A small alanine, set on a helix between two lysines, lay at the heart of the site on the target, sarcosine oxidase subunit gamma from Yoonia. A 72-residue minibinder covered this site, and each round tested mutations on the best design so far. All structures and binding outcomes here were predicted by a model, not measured.

Target sequence: MARLIALGAFGDLLPLQVGDVTCTEVVRETLFSVAPYRGQQKAVSAGLKTQLGLTLPAVGRRRAAGDVICQWIGHDAWIVSAPVTLDGLAAVTDQSDGYATLEITGASVEAVLARLVPLDLRSATFKVNHTARSLLGHLPVSITRTGPQAFEVMVMRSMAASLVHDLQEAMTGVAARGSA

Starting binder: DDEDGEKFTKEEVAKALRLALKQKGLSPEQIEKIVEEFIKNFKGDPETGKFSVEDITYILQWAKQKVAEANQ

In silico complex, binder last:
Amino acid sequence: MARLIALGAFGDLLPLQVGDVTCTEVVRETLFSVAPYRGQQKAVSAGLKTQLGLTLPAVGRRRAAGDVICQWIGHDAWIVSAPVTLDGLAAVTDQSDGYATLEITGASVEAVLARLVPLDLRSATFKVNHTARSLLGHLPVSITRTGPQAFEVMVMRSMAASLVHDLQEAMTGVAARGSA
Amino acid sequence: DDEDGEKFTKEEVAKALRLALKQKGLSPEQIEKIVEEFIKNFKGDPETGKFSVEDITYILQWAKQKVAEANQ
């Protein structure tokens, strides 16, 4: 049986650069959604600590231990980038092919995102490892600050091309207004 | 983000320990022996009986040593 070469969620749409802003694919081999059963969040947090070296972050937060992340994604659920064993404590679902994630970086990144996202993303308000469930244009996304001029945007895999299109349009608009 | 302030009951730590040992492929008999020793030997905070994140890290290292000793 011949094996097909797997394309990333964004195919050849990334990398993308317009002006001083760049979008690149974030590749994670695995993603698992974790939804703790009622009353079990603390046990789940202890379980993540013992297995992955990180505890369950609060609502609106992300934690990382090396390359492994755990990120709140809304509705009492988190996404974890490594396999976990939480039988009896949480619903764990393999989502490795369910999401598409890109990193958007650059000096103008906040200006680009401000055209699309109805949140105050300035660093004083939305700090590194803060994450939010929001719309980007009309697309439901998770958006996370990862650095002073860096964000991750995660979307359902089926919406990957729409995400890139909307970002490219906003990046073009910002570049047209810039003095550079 | 208040990871260091998070506290856990002995029951929560025991559940986490069981799952971590199961992930490592230990038998149910091996797991319950180690968990029984944890319950017997670790009391947590004298006033609350709860465990910190640092306590969990230590307990995991202790449990790994118990696994290594049993496999000799």

Round 1 tried E6T+A16E. The binder's E6, in the opening loop, had formed a salt bridge with target K42 and a hydrogen bond with S45, while A16, in helix 1, rested on that central alanine, target A46. The modelled interface deteriorated sharply, and the binder could not be placed reliably. Either losing the salt bridge or pushing a charge against A46 could have been responsible.

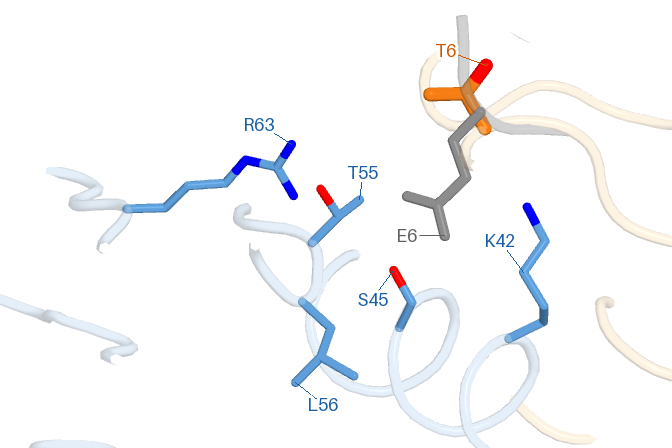
E6T near target K42, S45 and R63, with the old side chain gray, the new one orange and target residues blue. Only one of the repeated predictions is pictured each time, with dashes for its possible hydrogen bonds; the discussion ignores those that don't recur across predictions.

Round 2 combined E3W+I56S. The binder's loop residue E3 had hydrogen-bonded to target T55 and leaned on R63; I56, in helix 3, lay against target A46 and K49. A large deterioration followed, leaving no dependable pose. Tryptophan probably could not reproduce glutamate's hydrogen bonds, and serine offered much less nonpolar surface than isoleucine.

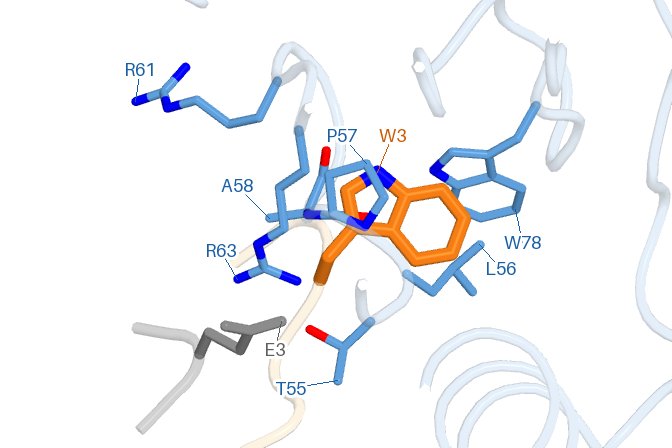
E3W beside target T55, P57 and R63.

In round 3, E3Q+A16Q changed the binder's contacts with target T55 and R63 at one position and A46 at the other. The modelled interface became far worse, with no clear binding mode. Glutamine is neutral, so crowding at position 16 was one possible cause and the loss of charge at position 3 another.

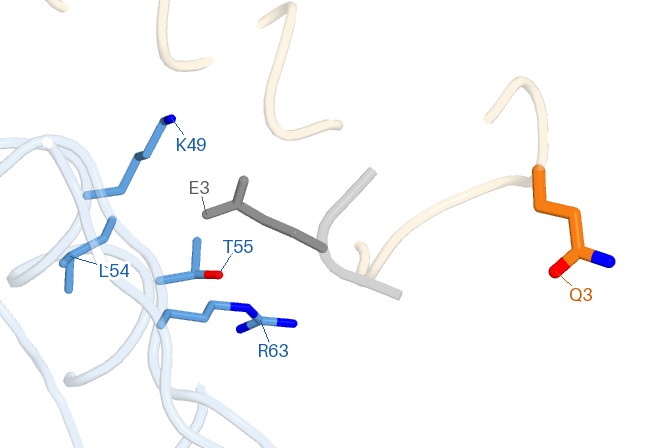
E3Q with target K49, T55 and R63.

Round 4 tested A20G, at a helix 1 position that only grazed target T50 and Q51. The modelled interface deteriorated severely and the pose became uncertain. So light a contact hardly explained this; more likely, flexible glycine destabilized the helix.

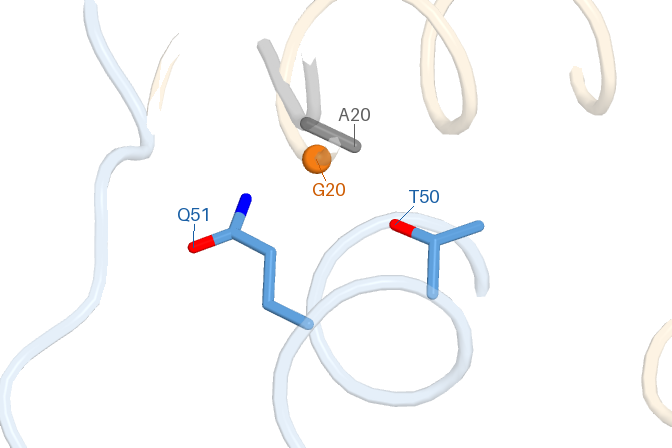
A20G opposite target T50 and Q51.

Round 5 brought E3T+E12Q+Q23Y. The binder's E3 had held target T55, while in helix 1, E12 lay against target K42 and A43 and Q23 hydrogen-bonded to target Q51. The result was much poorer, with no trustworthy placement. Lost hydrogen bonds or the removal of acids near a basic surface may have mattered, but the effects could not be separated.

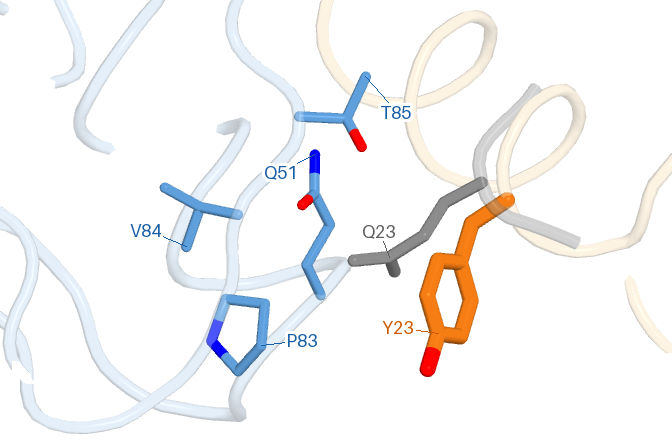
Q23Y near target Q51, P83, V84 and T85.

Round 6 reversed a charge with E47K, in a binder loop that had no lasting contact with the target. The modelled interface was essentially unchanged. Lysine found no steady partner either, which probably explained the indifference, and the starting binder remained the best design so far.

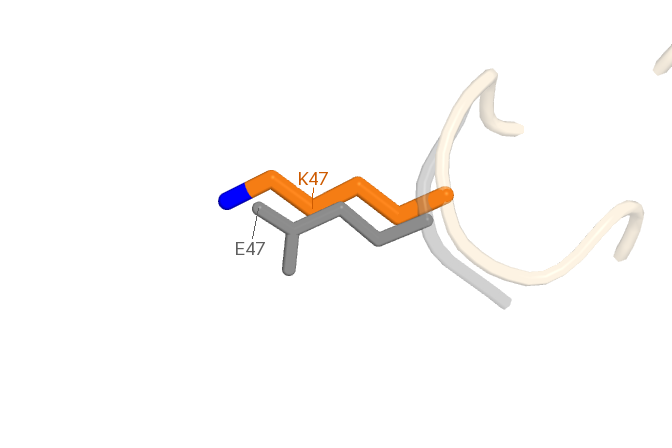
E47K, with no target residue close enough to draw.

Round 7 shortened two helix 1 side chains with E12D+L19V. E12 had touched target K42 and A43, and L19 had nestled among target T85, L86 and L89. The modelled interface improved, and both mutations were carried forward. D12 and V19 kept the same partners, while binder K15 gained contact with target L89 and binder Q23 with target T85; a backbone hydrogen bond from binder K7 to target K42 disappeared. Shorter side chains of similar chemistry may have let the helix settle more snugly, though neither mutation was tested alone.

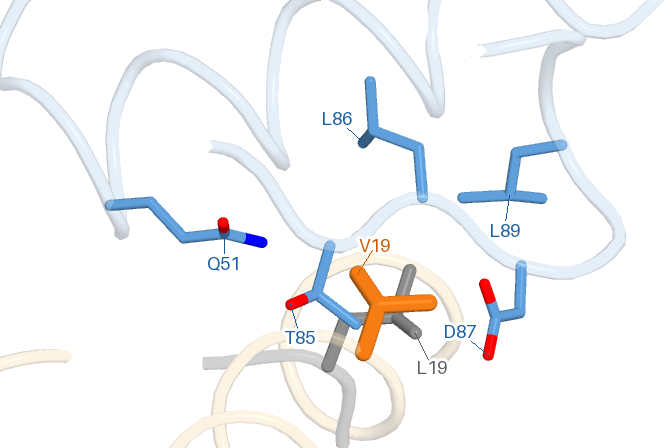
L19V among target T85, L86 and L89.

In round 8, E6H replaced the binder glutamate that paired with target K42 and S45. The modelled interface deteriorated greatly, and no reliable pose emerged. Histidine is mostly uncharged and shaped quite differently, so this single mutation suggested that the acid's bonds anchored the loop.

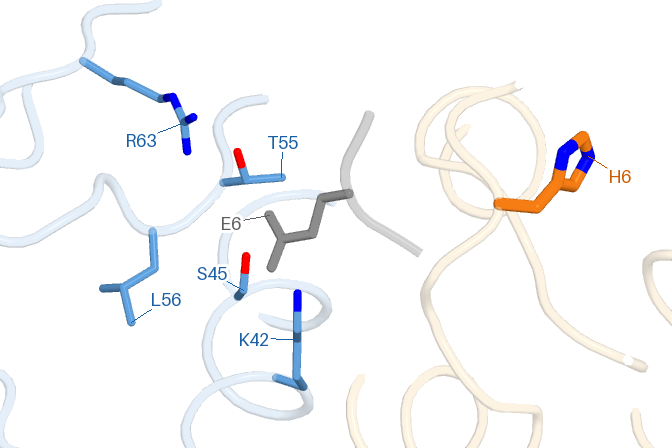
E6H beside target K42, S45 and T55.

Round 9 introduced A20F, where the binder's alanine brushed target T50 and Q51. This improved the modelled interface, and the mutation joined the best design so far. F20 still only skimmed the same residues, so the contacts did not explain the gain. The ring may have helped support the binder's own fold.

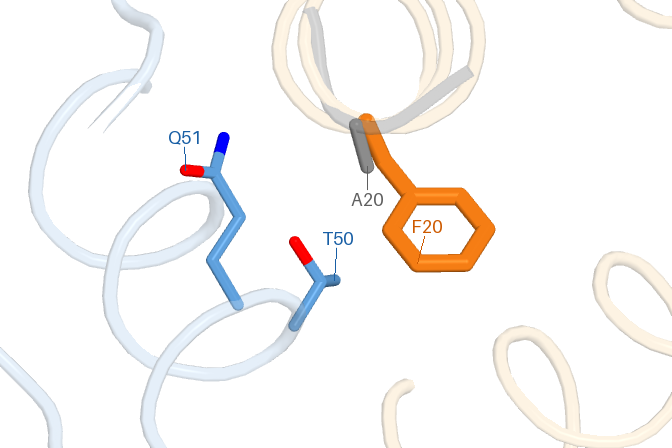
A20F facing target T50 and Q51.

Round 10 tried E3Y+E6K+T57M. By then, binder E3 had a salt bridge with target K49 as well as its bonds to T55. Binder E6 still paired with target K42, and T57, in helix 3, lightly touched target K49. The modelled interface deteriorated steeply, without a settled pose. Removing both acids and putting a lysine opposite target K42 plausibly turned attraction into repulsion.

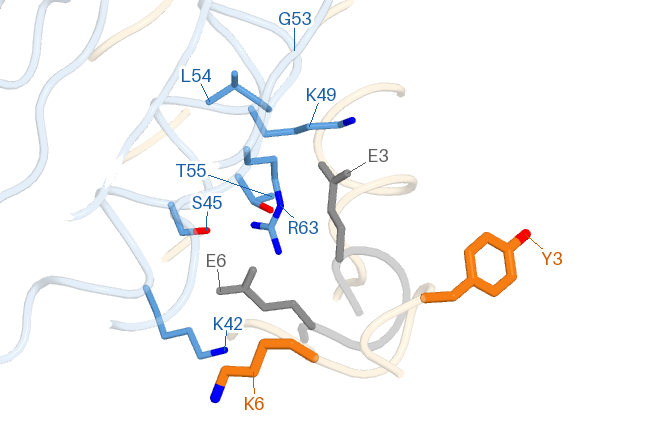
E3Y+E6K near target K42, S45, K49 and T55.

Round 11 paired F8L+V53T. The binder's loop residue F8 had spread over target K42, S45 and A46, and V53, in helix 3, had pressed against target K49. The variant fared far worse and could not be positioned with confidence. Leucine may have covered the target helix less well than a flat ring, or threonine's hydroxyl may have suited the lysine's hydrocarbon stem poorly.

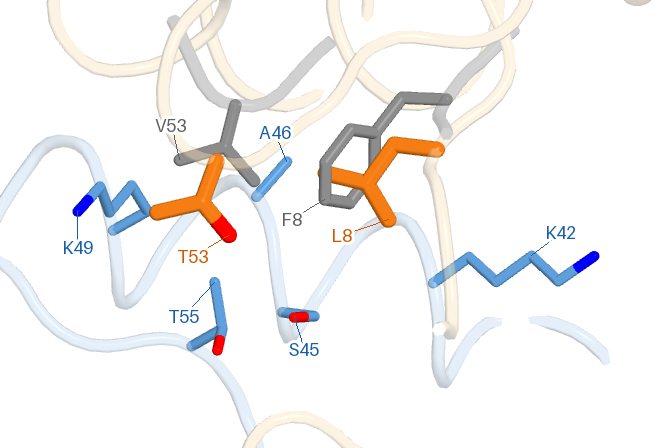
F8L+V53T with target K42, S45, A46 and K49.

Round 12 made the single mutation K15Y in helix 1, where the lysine hydrogen-bonded to target Q40 and lay along A43 and L89. A large deterioration of the modelled interface left the pose unresolved. A rigid ring probably could not mimic lysine's flexible stem and polar tip.

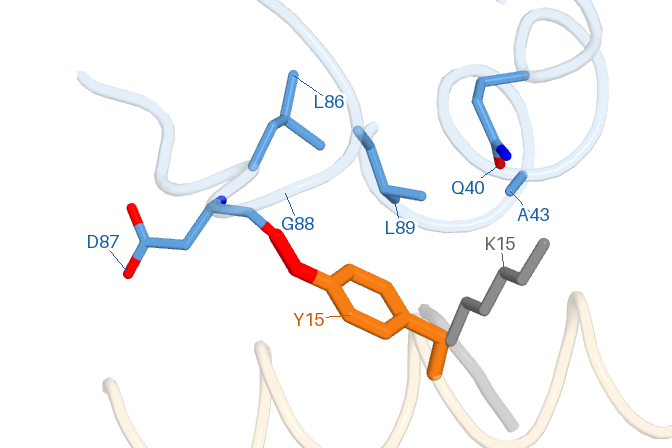
K15Y near target Q40, A43 and L89.

Round 13 combined D1E+F8Y+K15A. The binder's terminal D1 had formed a salt bridge with target R63, F8 had covered target K42, S45 and A46, and K15 had reached target Q40. The modelled interface deteriorated markedly. Y8 kept the ring's contacts and added a hydrogen bond to target S45, but E1 scarcely reached target R63 and A15 retained only target L89. Binder E6 switched its salt bridge from target K42 to R63, which binder E3 no longer touched. The new hydrogen bond apparently could not offset these changes.

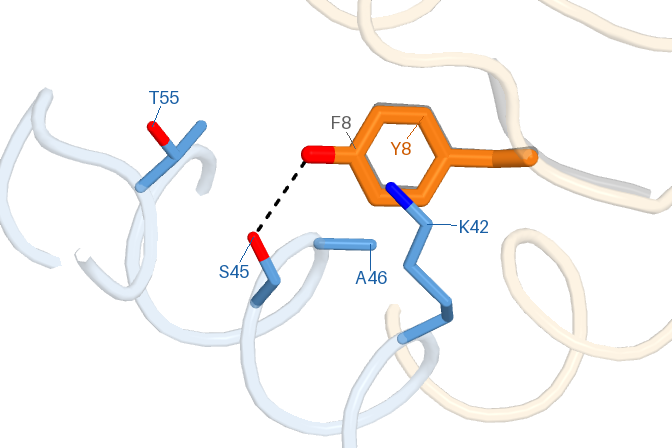
F8Y against target K42, S45 and A46.

Round 14 tested I39Y+K50L+Y58E, in the binder's helix 2, a loop and helix 3 respectively. None of the old residues touched the target consistently. The modelled interface improved, and all three mutations were kept. The new residues made no steady target contacts either, so any benefit was presumably indirect, perhaps through the binder's fold or its more negative charge.

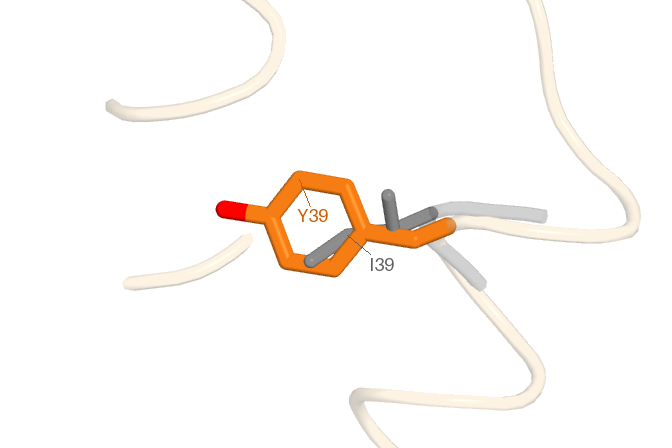
I39Y, with no target residue within drawing distance.

In round 15, K15H+A16L altered neighbors in helix 1: K15 had engaged target Q40, A43 and L89, and A16 had sat on target A46. The modelled interface deteriorated heavily. The binder adopted a different pose, with H15 against target V59 and W72 and L16 against target L119 and S134. Leucine's bulk, the loss of lysine's reach, or both may have spoiled the original fit.

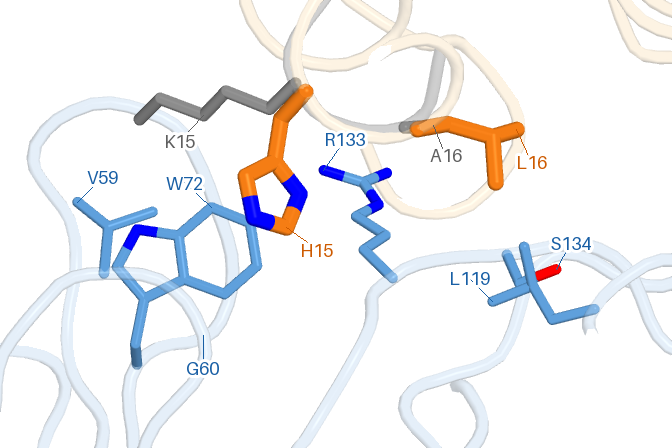
K15H+A16L with target V59, W72, L119 and S134.

Round 16 tried E6Q+D12Q+A16S. Binder E6 had bonded to target K42 and S45, D12 had touched target K42 and A43, and A16 had met target A46. The modelled interface was far poorer, with no well-defined pose. Neutralizing the acids around target K42 was a likely cause, though serine's hydroxyl may also have been unwelcome in a close nonpolar contact.

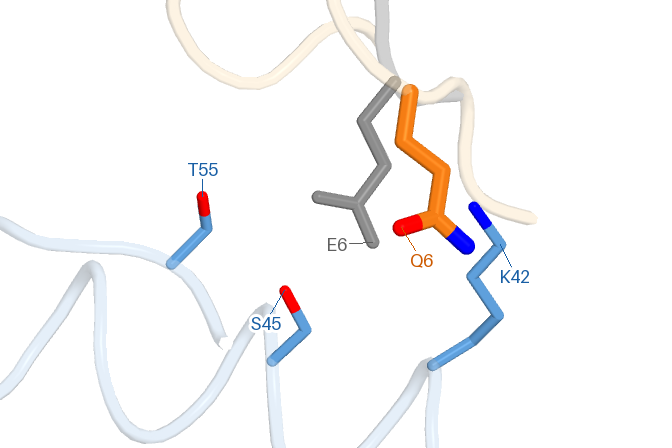
E6Q beside target K42, S45 and T55.

The best design overall came from round 14 and carried E12D+L19V+A20F+I39Y+K50L+Y58E. Its modelled interface was greatly improved over the start and was predicted with confidence.

Final binder: DDEDGEKFTKEDVAKALRVFLKQKGLSPEQIEKIVEEFYKNFKGDPETGLFSVEDITEILQWAKQKVAEANQ

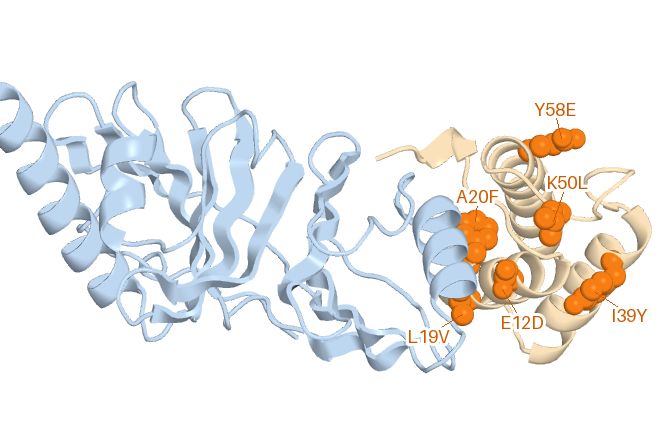
The final complex, with the target pale blue, the binder pale orange and the side chains that differ from the start as orange spheres.

The predictions favored a binder that met this target's basic residues with an acidic loop: D1 at target R63, E3 at target K49 and T55, and E6 at target K42 and S45. The evidence was most direct for E6, the only one of these mutated alone. Around target A46 and K49 they favored nonpolar cover from the binder's aromatic F8, small A16, and branched V53 and I56, although these were changed only in combinations.

Along binder helix 1, the preferred design had a short acid at 12, a flexible lysine at 15 reaching target Q40, and valine at 19 against target T85, L86 and L89. Phenylalanine was preferred at 20 and, in the final model, joined binder L60 against target T50. Binder K22 and Q23 supplied polar links to target D87 and Q51. Positions away from the interface also offered room for improvement. The predictions disfavored glycine at 20, tyrosine at 15, and variants that removed the acid at 3 or 6 or put anything larger than alanine at 16.